# Side-chain changes in a minibinder for ribosomal protein P2

The target is ribosomal protein P2 from Methylophilus, possibly a single domain of it: MGLFDSVAGAMMNKVMGDKGPLAKLAMELFQQYGGLPGILQTLKNGGLSQQVDSWVGKGANMNVNADQIGAALGSSVLAGIAAKLNMTTDELSDKIAEYLPDVVNQLTPNGVVENNPALIMSRLMGMLK

The starting design is a helical minibinder of 65 residues: SEEELYRRRIKYALDRLGISEEELSEDEYDFLYRMARFLGGSSPEDVYNVLKMLLERVMKEKAKQ

The two are predicted to dock like this:
Amino acid sequence: MGLFDSVAGAMMNKVMGDKGPLAKLAMELFQQYGGLPGILQTLKNGGLSQQVDSWVGKGANMNVNADQIGAALGSSVLAGIAAKLNMTTDELSDKIAEYLPDVVNQLTPNGVVENNPALIMSRLMGMLK
Amino acid sequence: SEEELYRRRIKYALDRLGISEEELSEDEYDFLYRMARFLGGSSPEDVYNVLKMLLERVMKEKAKQ
């Protein structure tokens, strides 16, 4: 059973409201790539170092697109995650590209990348209204 | 064992909030277990704070039903 089968996914949606899908996506990515440091290193290895650096610091976040996300994170790995989340790989890549810059920035307010699942969850929950 | 750790962390949060384990459905408990597993590498204090927040939301949603 994955982290979010249909029952656990429904509960996450109830607990997190309209941010449930984002929370599930973030948690699956963190598990797959070794937390926030692992995701960021994978993106840097995929040619997105400038973008990642812009997200971790102060200043304007540089954008990425779904093709860059797919190339850096690996389309077959993303397909597996997308299946767990009941979406297409293209939809997942689009959502990652849309949300990841801001999520990383909010998870690194002091410019420090921590591997702290509780901090990540706490900040995701703080994004709720 | 890791399973014992996760159950112990949930029980600690329930006890601190004054919630009996029997007040949770199997689905609600399973959700908290999965969250405790996700949080497993964090400090006990950080895990408790997150589980407390999650429990409060679970109980709030349960009360709406």

The binder lies against the target with its second and third helices. On helix 2, Phe31, Met35, Phe38 and Leu39 cover a largely hydrophobic target surface that includes Met11, Met12, Met27, Phe30 and Pro117. On helix 3, Val50, Met53 and Leu54 meet the target's Ala118, Met121 and Met125. The binder's Arg34, Ser42 and Arg57 supply hydrogen bonds.

All structures and outcomes here are computed, so each verdict reflects a predicted interface and not a laboratory measurement. Every mutant is made from, and compared with, the best design so far, called the parent.

1. Arg8Ala + Leu39Ile leaves the modelled interface about the same, and the parent stays. Position 8, on binder helix 1, has no steady target contact with either side chain. On helix 2, Ile39 rests on the target's Pro117 and Ala118 as leucine does, while the binder's Phe38 trades Pro117 for Met121. Exchanging one leucine isomer for another preserves size and hydrophobicity, which probably explains the tolerance.

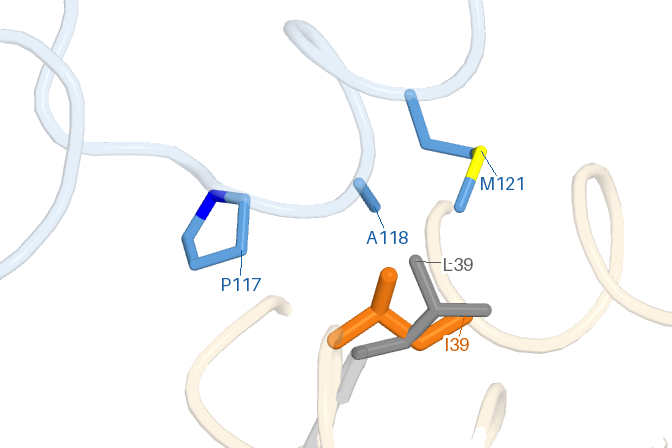
Leu39Ile is shown near the target's Pro117, Ala118 and Met121, with the old side chain in gray, the new one in orange and target residues in blue. These views use one predicted model apiece and draw its polar contacts as dashes; only those that persist from model to model count as bonds in the text.

2. With Phe38His, the modelled interface deteriorates. The parent's phenylalanine lies against the target's Met27, Phe30 and Pro117, whereas the mutant cannot be placed with confidence. Histidine keeps a flat ring, but a smaller and more polar one, which presumably covers this oily patch poorly.

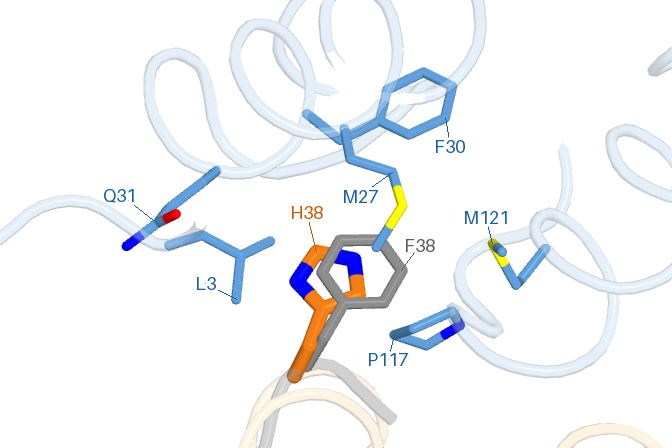
Phe38His is shown with the target's Met27, Phe30 and Pro117 among the surrounding residues.

3. Arg57His also makes the modelled interface deteriorate. From helix 3, arginine reaches across the target's Val15, Met125 and Leu128 and donates a hydrogen bond to the Val15 backbone. No reliable pose emerges for the mutant. Histidine is shorter, stiffer and mostly uncharged, so it may lack the reach or the charge this site favors.

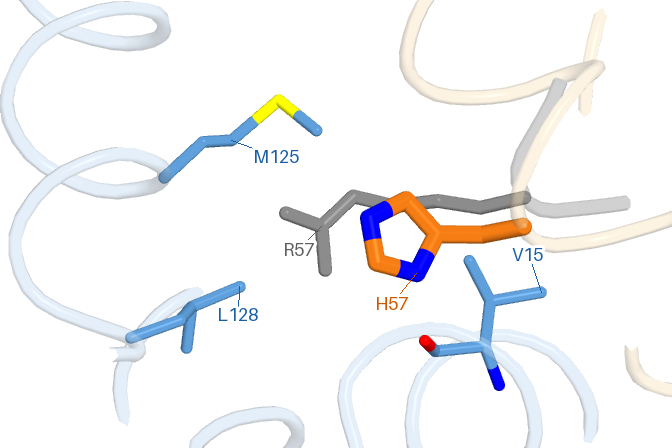
Arg57His is shown beside the target's Val15, Met125 and Leu128.

4. The modelled interface deteriorates with Ser42Tyr. This serine, in the loop between binder helices 2 and 3, sits against the target's Ala118 and hydrogen-bonds to its backbone and to Asn116. The mutant's placement is uncertain, but a bulky ring probably cannot fit so close to the target's main chain or put its hydroxyl where serine does.

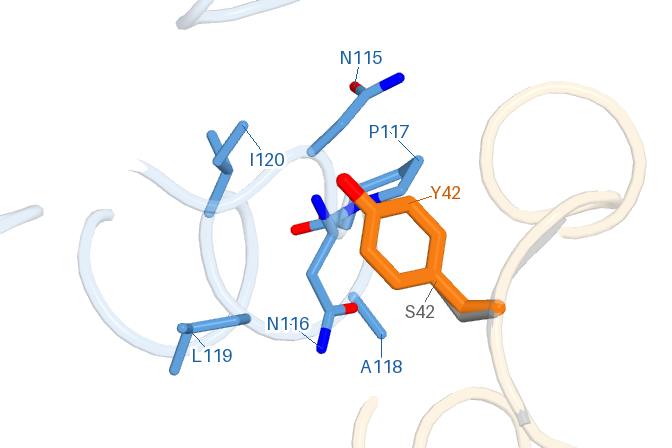
Ser42Tyr is shown near the target's Asn116, Pro117 and Ala118, with the mutant laid onto the parent's pose.

5. Under Asp27Glu + Glu28Asp + Phe38Tyr, the modelled interface deteriorates and the pose becomes uncertain. In the parent, these helix 2 residues touch the target at Val7, at Met11 and at the patch around Phe30, respectively. The changes lengthen one acid, shorten another and add a hydroxyl to the ring. Since they come together, none can be singled out as the cause.

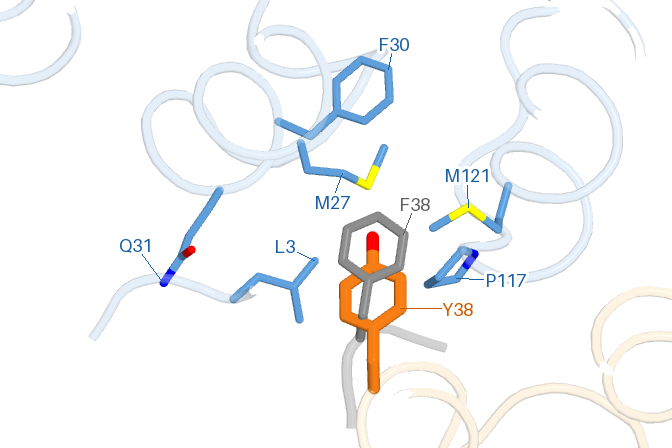
Phe38Tyr is shown with the target's Met27, Phe30, Gln31 and Pro117 nearby.

6. Phe31Leu makes little difference to the modelled interface, so the parent is retained. Leucine keeps phenylalanine's contacts with the target's Met11 and Met12 and exchanges Val15 for Phe4. The rest of helix 2 adjusts: Met35, Phe38 and Leu39 gain the target's Met121, while Met35 loses Phe4 and Met12, and Asp27 loses Val7. Position 31 appears to need a nonpolar side chain, though not necessarily a ring.

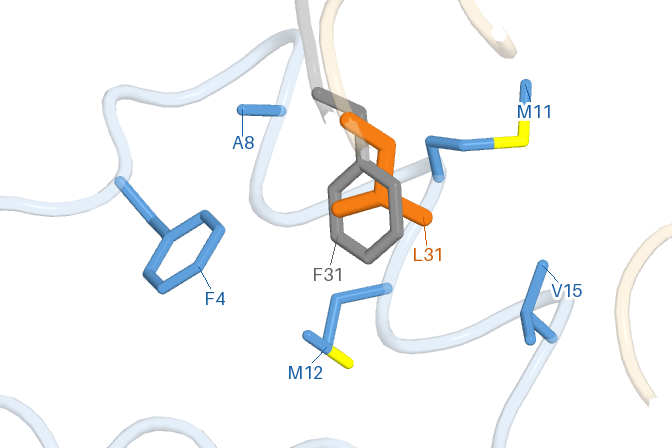
Phe31Leu is shown among the target's Phe4, Ala8, Met11, Met12 and Val15.

7. After Arg57Lys, the modelled interface is essentially unchanged, and the parent stands. Lysine still lies along the target's Val15 and Met125, although the backbone hydrogen bond and the Leu128 contact disappear. Elsewhere, the binder's Phe38 picks up Met121 and its Asp46 picks up Ala118. Taken with the histidine result, this suggests that a long, flexible, positive side chain matters more than that particular hydrogen bond.

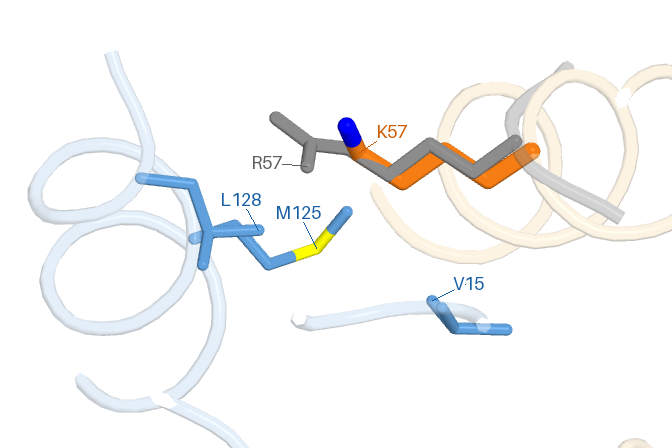
Arg57Lys is shown beside the target's Val15, Met125 and Leu128.

8. Phe31Leu + Arg34Leu + Leu39Ile improves the modelled interface, and this mutant becomes the parent. Arg34 gives up its salt bridge to the target's Asp5, its hydrogen bonds to the Gly2 and Leu3 backbone and its contact with Ala8. Leucine instead nestles against Leu3 and Phe4. Leu31 retains the target's Met11, Met12 and Val15, and Ile39 shifts from Pro117 to Met121 while keeping Ala118. The binder's Met35 and Phe38 also move onto Met121, shedding some earlier contacts, and Met53 gains Ser122.

Exposed salt bridges compete with water, so burying nonpolar surface can be the better bargain. Position 34 is a plausible source of the gain, since the other changes appeared in neutral mutants, but it is not isolated here.

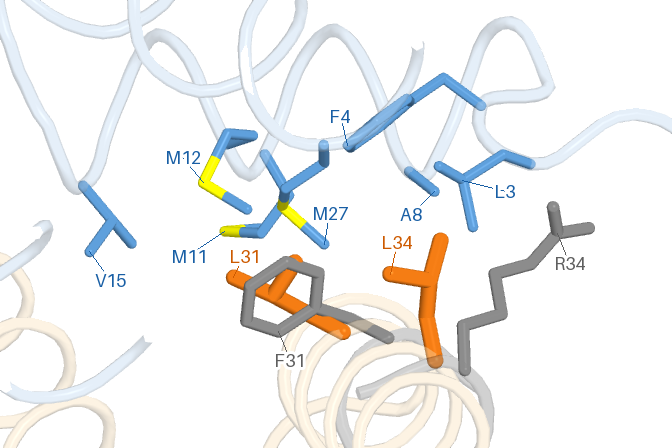
Arg34Leu and Phe31Leu are shown with target residues including Leu3, Phe4, Met11, Met12 and Val15.

9. Phe38Tyr, now on its own, leaves the modelled interface about level and is not carried forward. Tyrosine keeps the target's Leu3, Met27 and Met121 but loses Phe30, and the binder's Arg57 gains a hydrogen bond to the Leu128 backbone. A six-membered ring seems to serve with or without a hydroxyl. Because the parent has changed, this does not settle the cause in mutant 5.

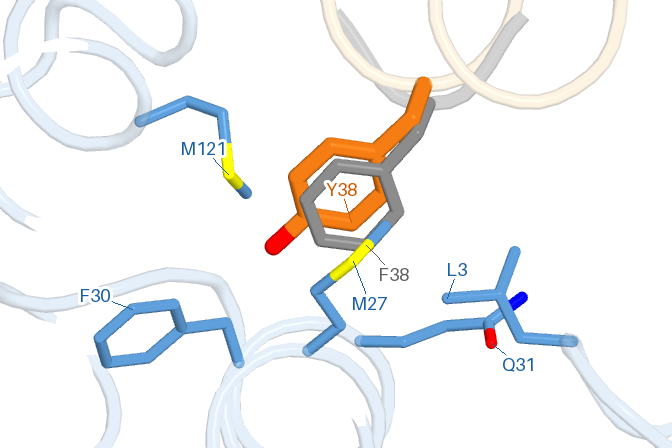
Phe38Tyr is shown among the target's Leu3, Met27, Phe30, Gln31 and Met121.

10. The modelled interface deteriorates sharply with Leu54Ala + Glu61Lys, and no dependable pose remains. On the parent's helix 3, Leu54 touches the target's Met125 and Glu61 lies against its Lys14. Alanine removes most of a hydrophobic side chain, while lysine puts like charges side by side. Either could be responsible.

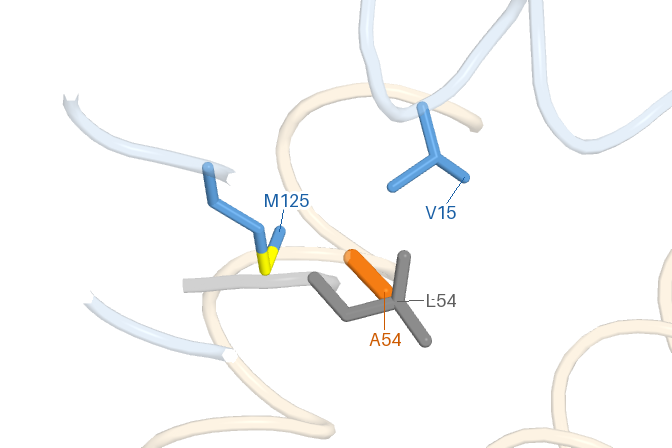
Leu54Ala is shown near the target's Val15 and Met125.

11. Leu54Arg alone makes the modelled interface deteriorate severely. Leucine's contact with the target's Met125 gives way to a complex that cannot be confidently positioned. Arginine is long and charged, and it is probably costly to confine against such a nonpolar surface.

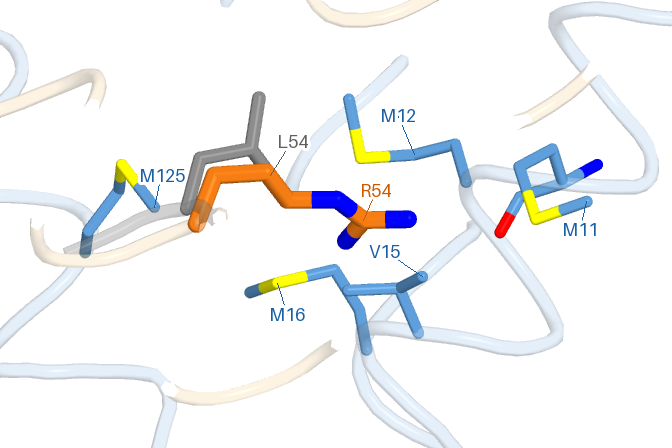
Leu54Arg is shown near the target's Val15, Met16 and Met125, with the mutant laid onto the parent's pose.

12. With Leu31Tyr, the modelled interface deteriorates greatly, again without a trustworthy pose. Leucine sits among the target's Met11, Met12 and Val15. Phenylalanine fits there in the starting design, so the ring alone is an unlikely culprit. The hydroxyl may be too long or too polar for the site, or the current parent may leave less room.

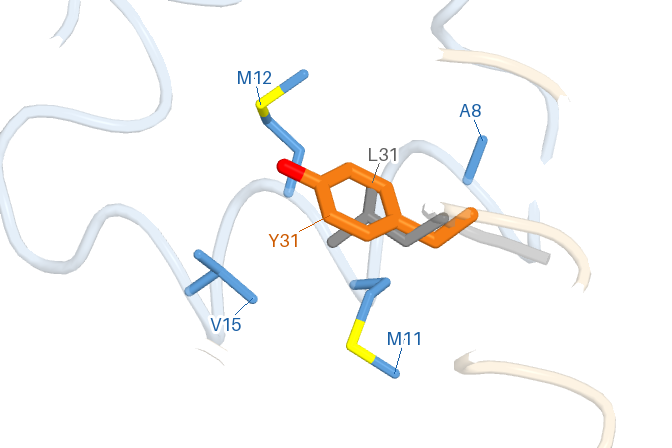
Leu31Tyr is shown among the target's Ala8, Met11, Met12 and Val15.

13. Asp30Leu + Ser43Pro improves the modelled interface, and both changes pass into the new parent. Position 30, on helix 2, has no steady target contact before or after, and in the loop, proline only grazes the target's Asn116. The binder's Ile39 regains Pro117, while Leu34 loses Phe4 and Phe38 loses Leu3. These contacts do not explain the gain. Leucine favors a helix more than aspartate does and proline stiffens loops, so either might steady the binder's shape.

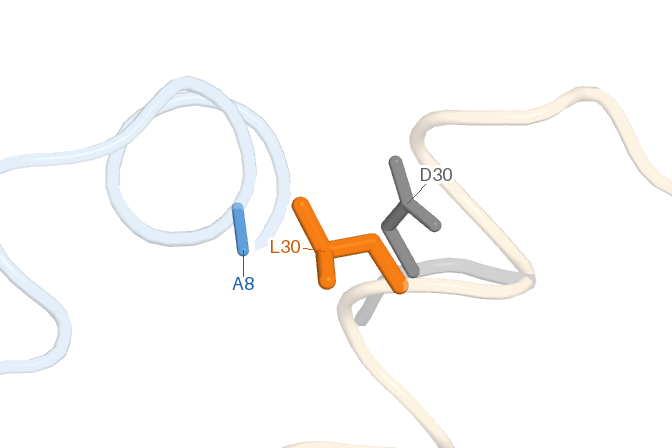
Asp30Leu is shown near the target's Ala8.

14. The modelled interface improves with Gly40Ser, which is kept. Neither side chain at this loop position makes steady contact with the target, but the binder's nearby Phe38 recovers Leu3. The effect is probably indirect: serine permits fewer backbone conformations than glycine and may help hold the end of helix 2 in place.

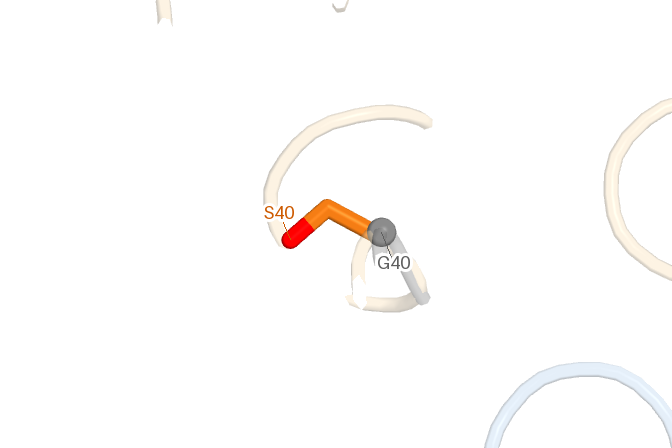
Gly40Ser is shown with no target residue close enough to be drawn.

15. Leu54Glu causes the modelled interface to deteriorate steeply, leaving the pose unresolved. It puts a carboxylate where leucine meets the target's Met125. Since both positive and negative replacements fare badly, the likely problem is the loss of hydrophobic packing, whatever the sign of the charge. The alanine-containing mutant fits this reading too.

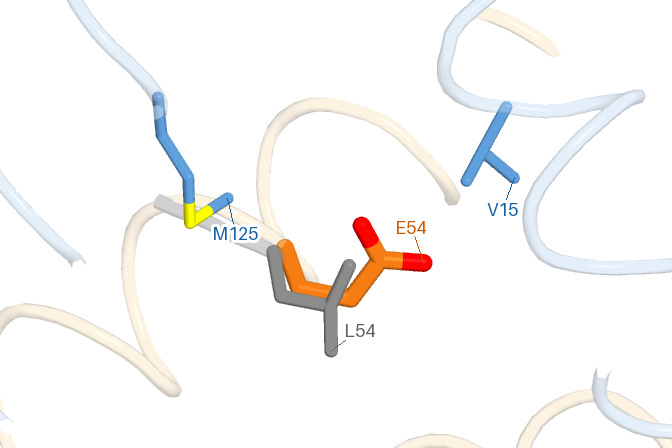
Leu54Glu is shown near the target's Val15 and Met125, with the mutant laid onto the parent's pose.

16. Leu34Val improves the modelled interface and is adopted. In the parent, leucine only brushes the target's Leu3 and Ala8, whereas valine settles against Phe4. One helical turn away, the binder's Leu30 now reaches Val7. The shorter side chain may let this part of helix 2 sit more snugly.

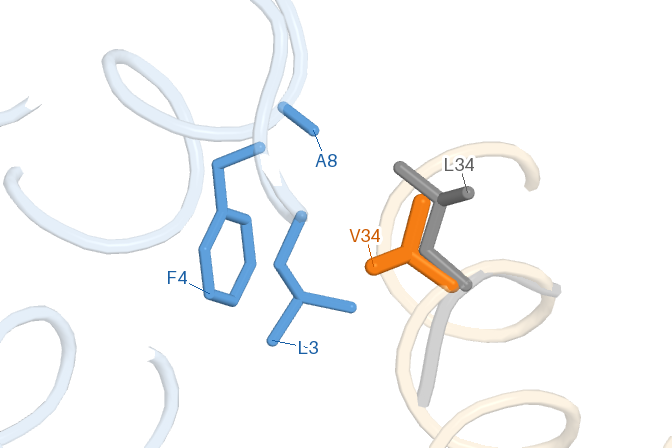
Leu34Val is shown beside the target's Leu3, Phe4 and Ala8.

Mutant 16 is the best design overall, with a confidently predicted interface that is greatly improved over the start. It carries Asp30Leu + Phe31Leu + Arg34Val + Leu39Ile + Gly40Ser + Ser43Pro.

Its sequence is: SEEELYRRRIKYALDRLGISEEELSEDEYLLLYVMARFISGSPPEDVYNVLKMLLERVMKEKAKQ

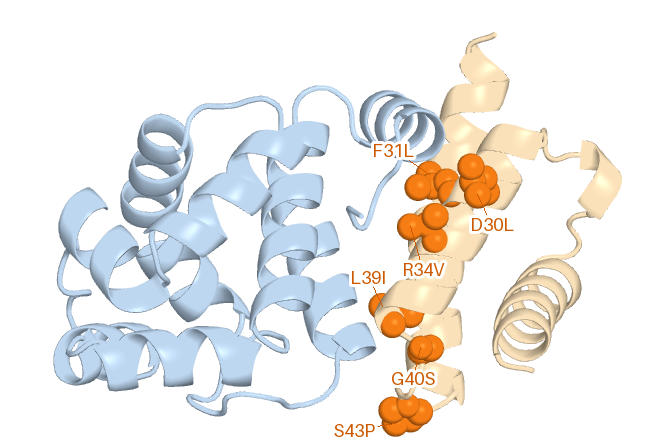
The final complex is shown with the target in pale blue, the binder in pale orange and the side chains that differ from the start as orange spheres.

For this target, the predictions favor a broad hydrophobic face. On binder helix 2, they favor leucine at 31 against the target's Met11, Met12 and Val15, a compact valine at 34 against Phe4, and phenylalanine or tyrosine at 38 near Leu3, Met27 and Met121. The binder's Leu30, Met35 and Ile39 extend this face. On helix 3, Leu54 against the target's Met125 appears especially sensitive, and Val50 and Met53 add packing beside it.

Around that face, the predictions favor a small hydrogen-bonding serine at binder position 42, next to the target's Asn116 and Ala118, and a long arginine or lysine at 57. Ser40 and perhaps Pro43 appear to help through the shape of the loop. They disfavor a charge at 54, tyrosine at 31 or 42, and histidine at 38 or 57.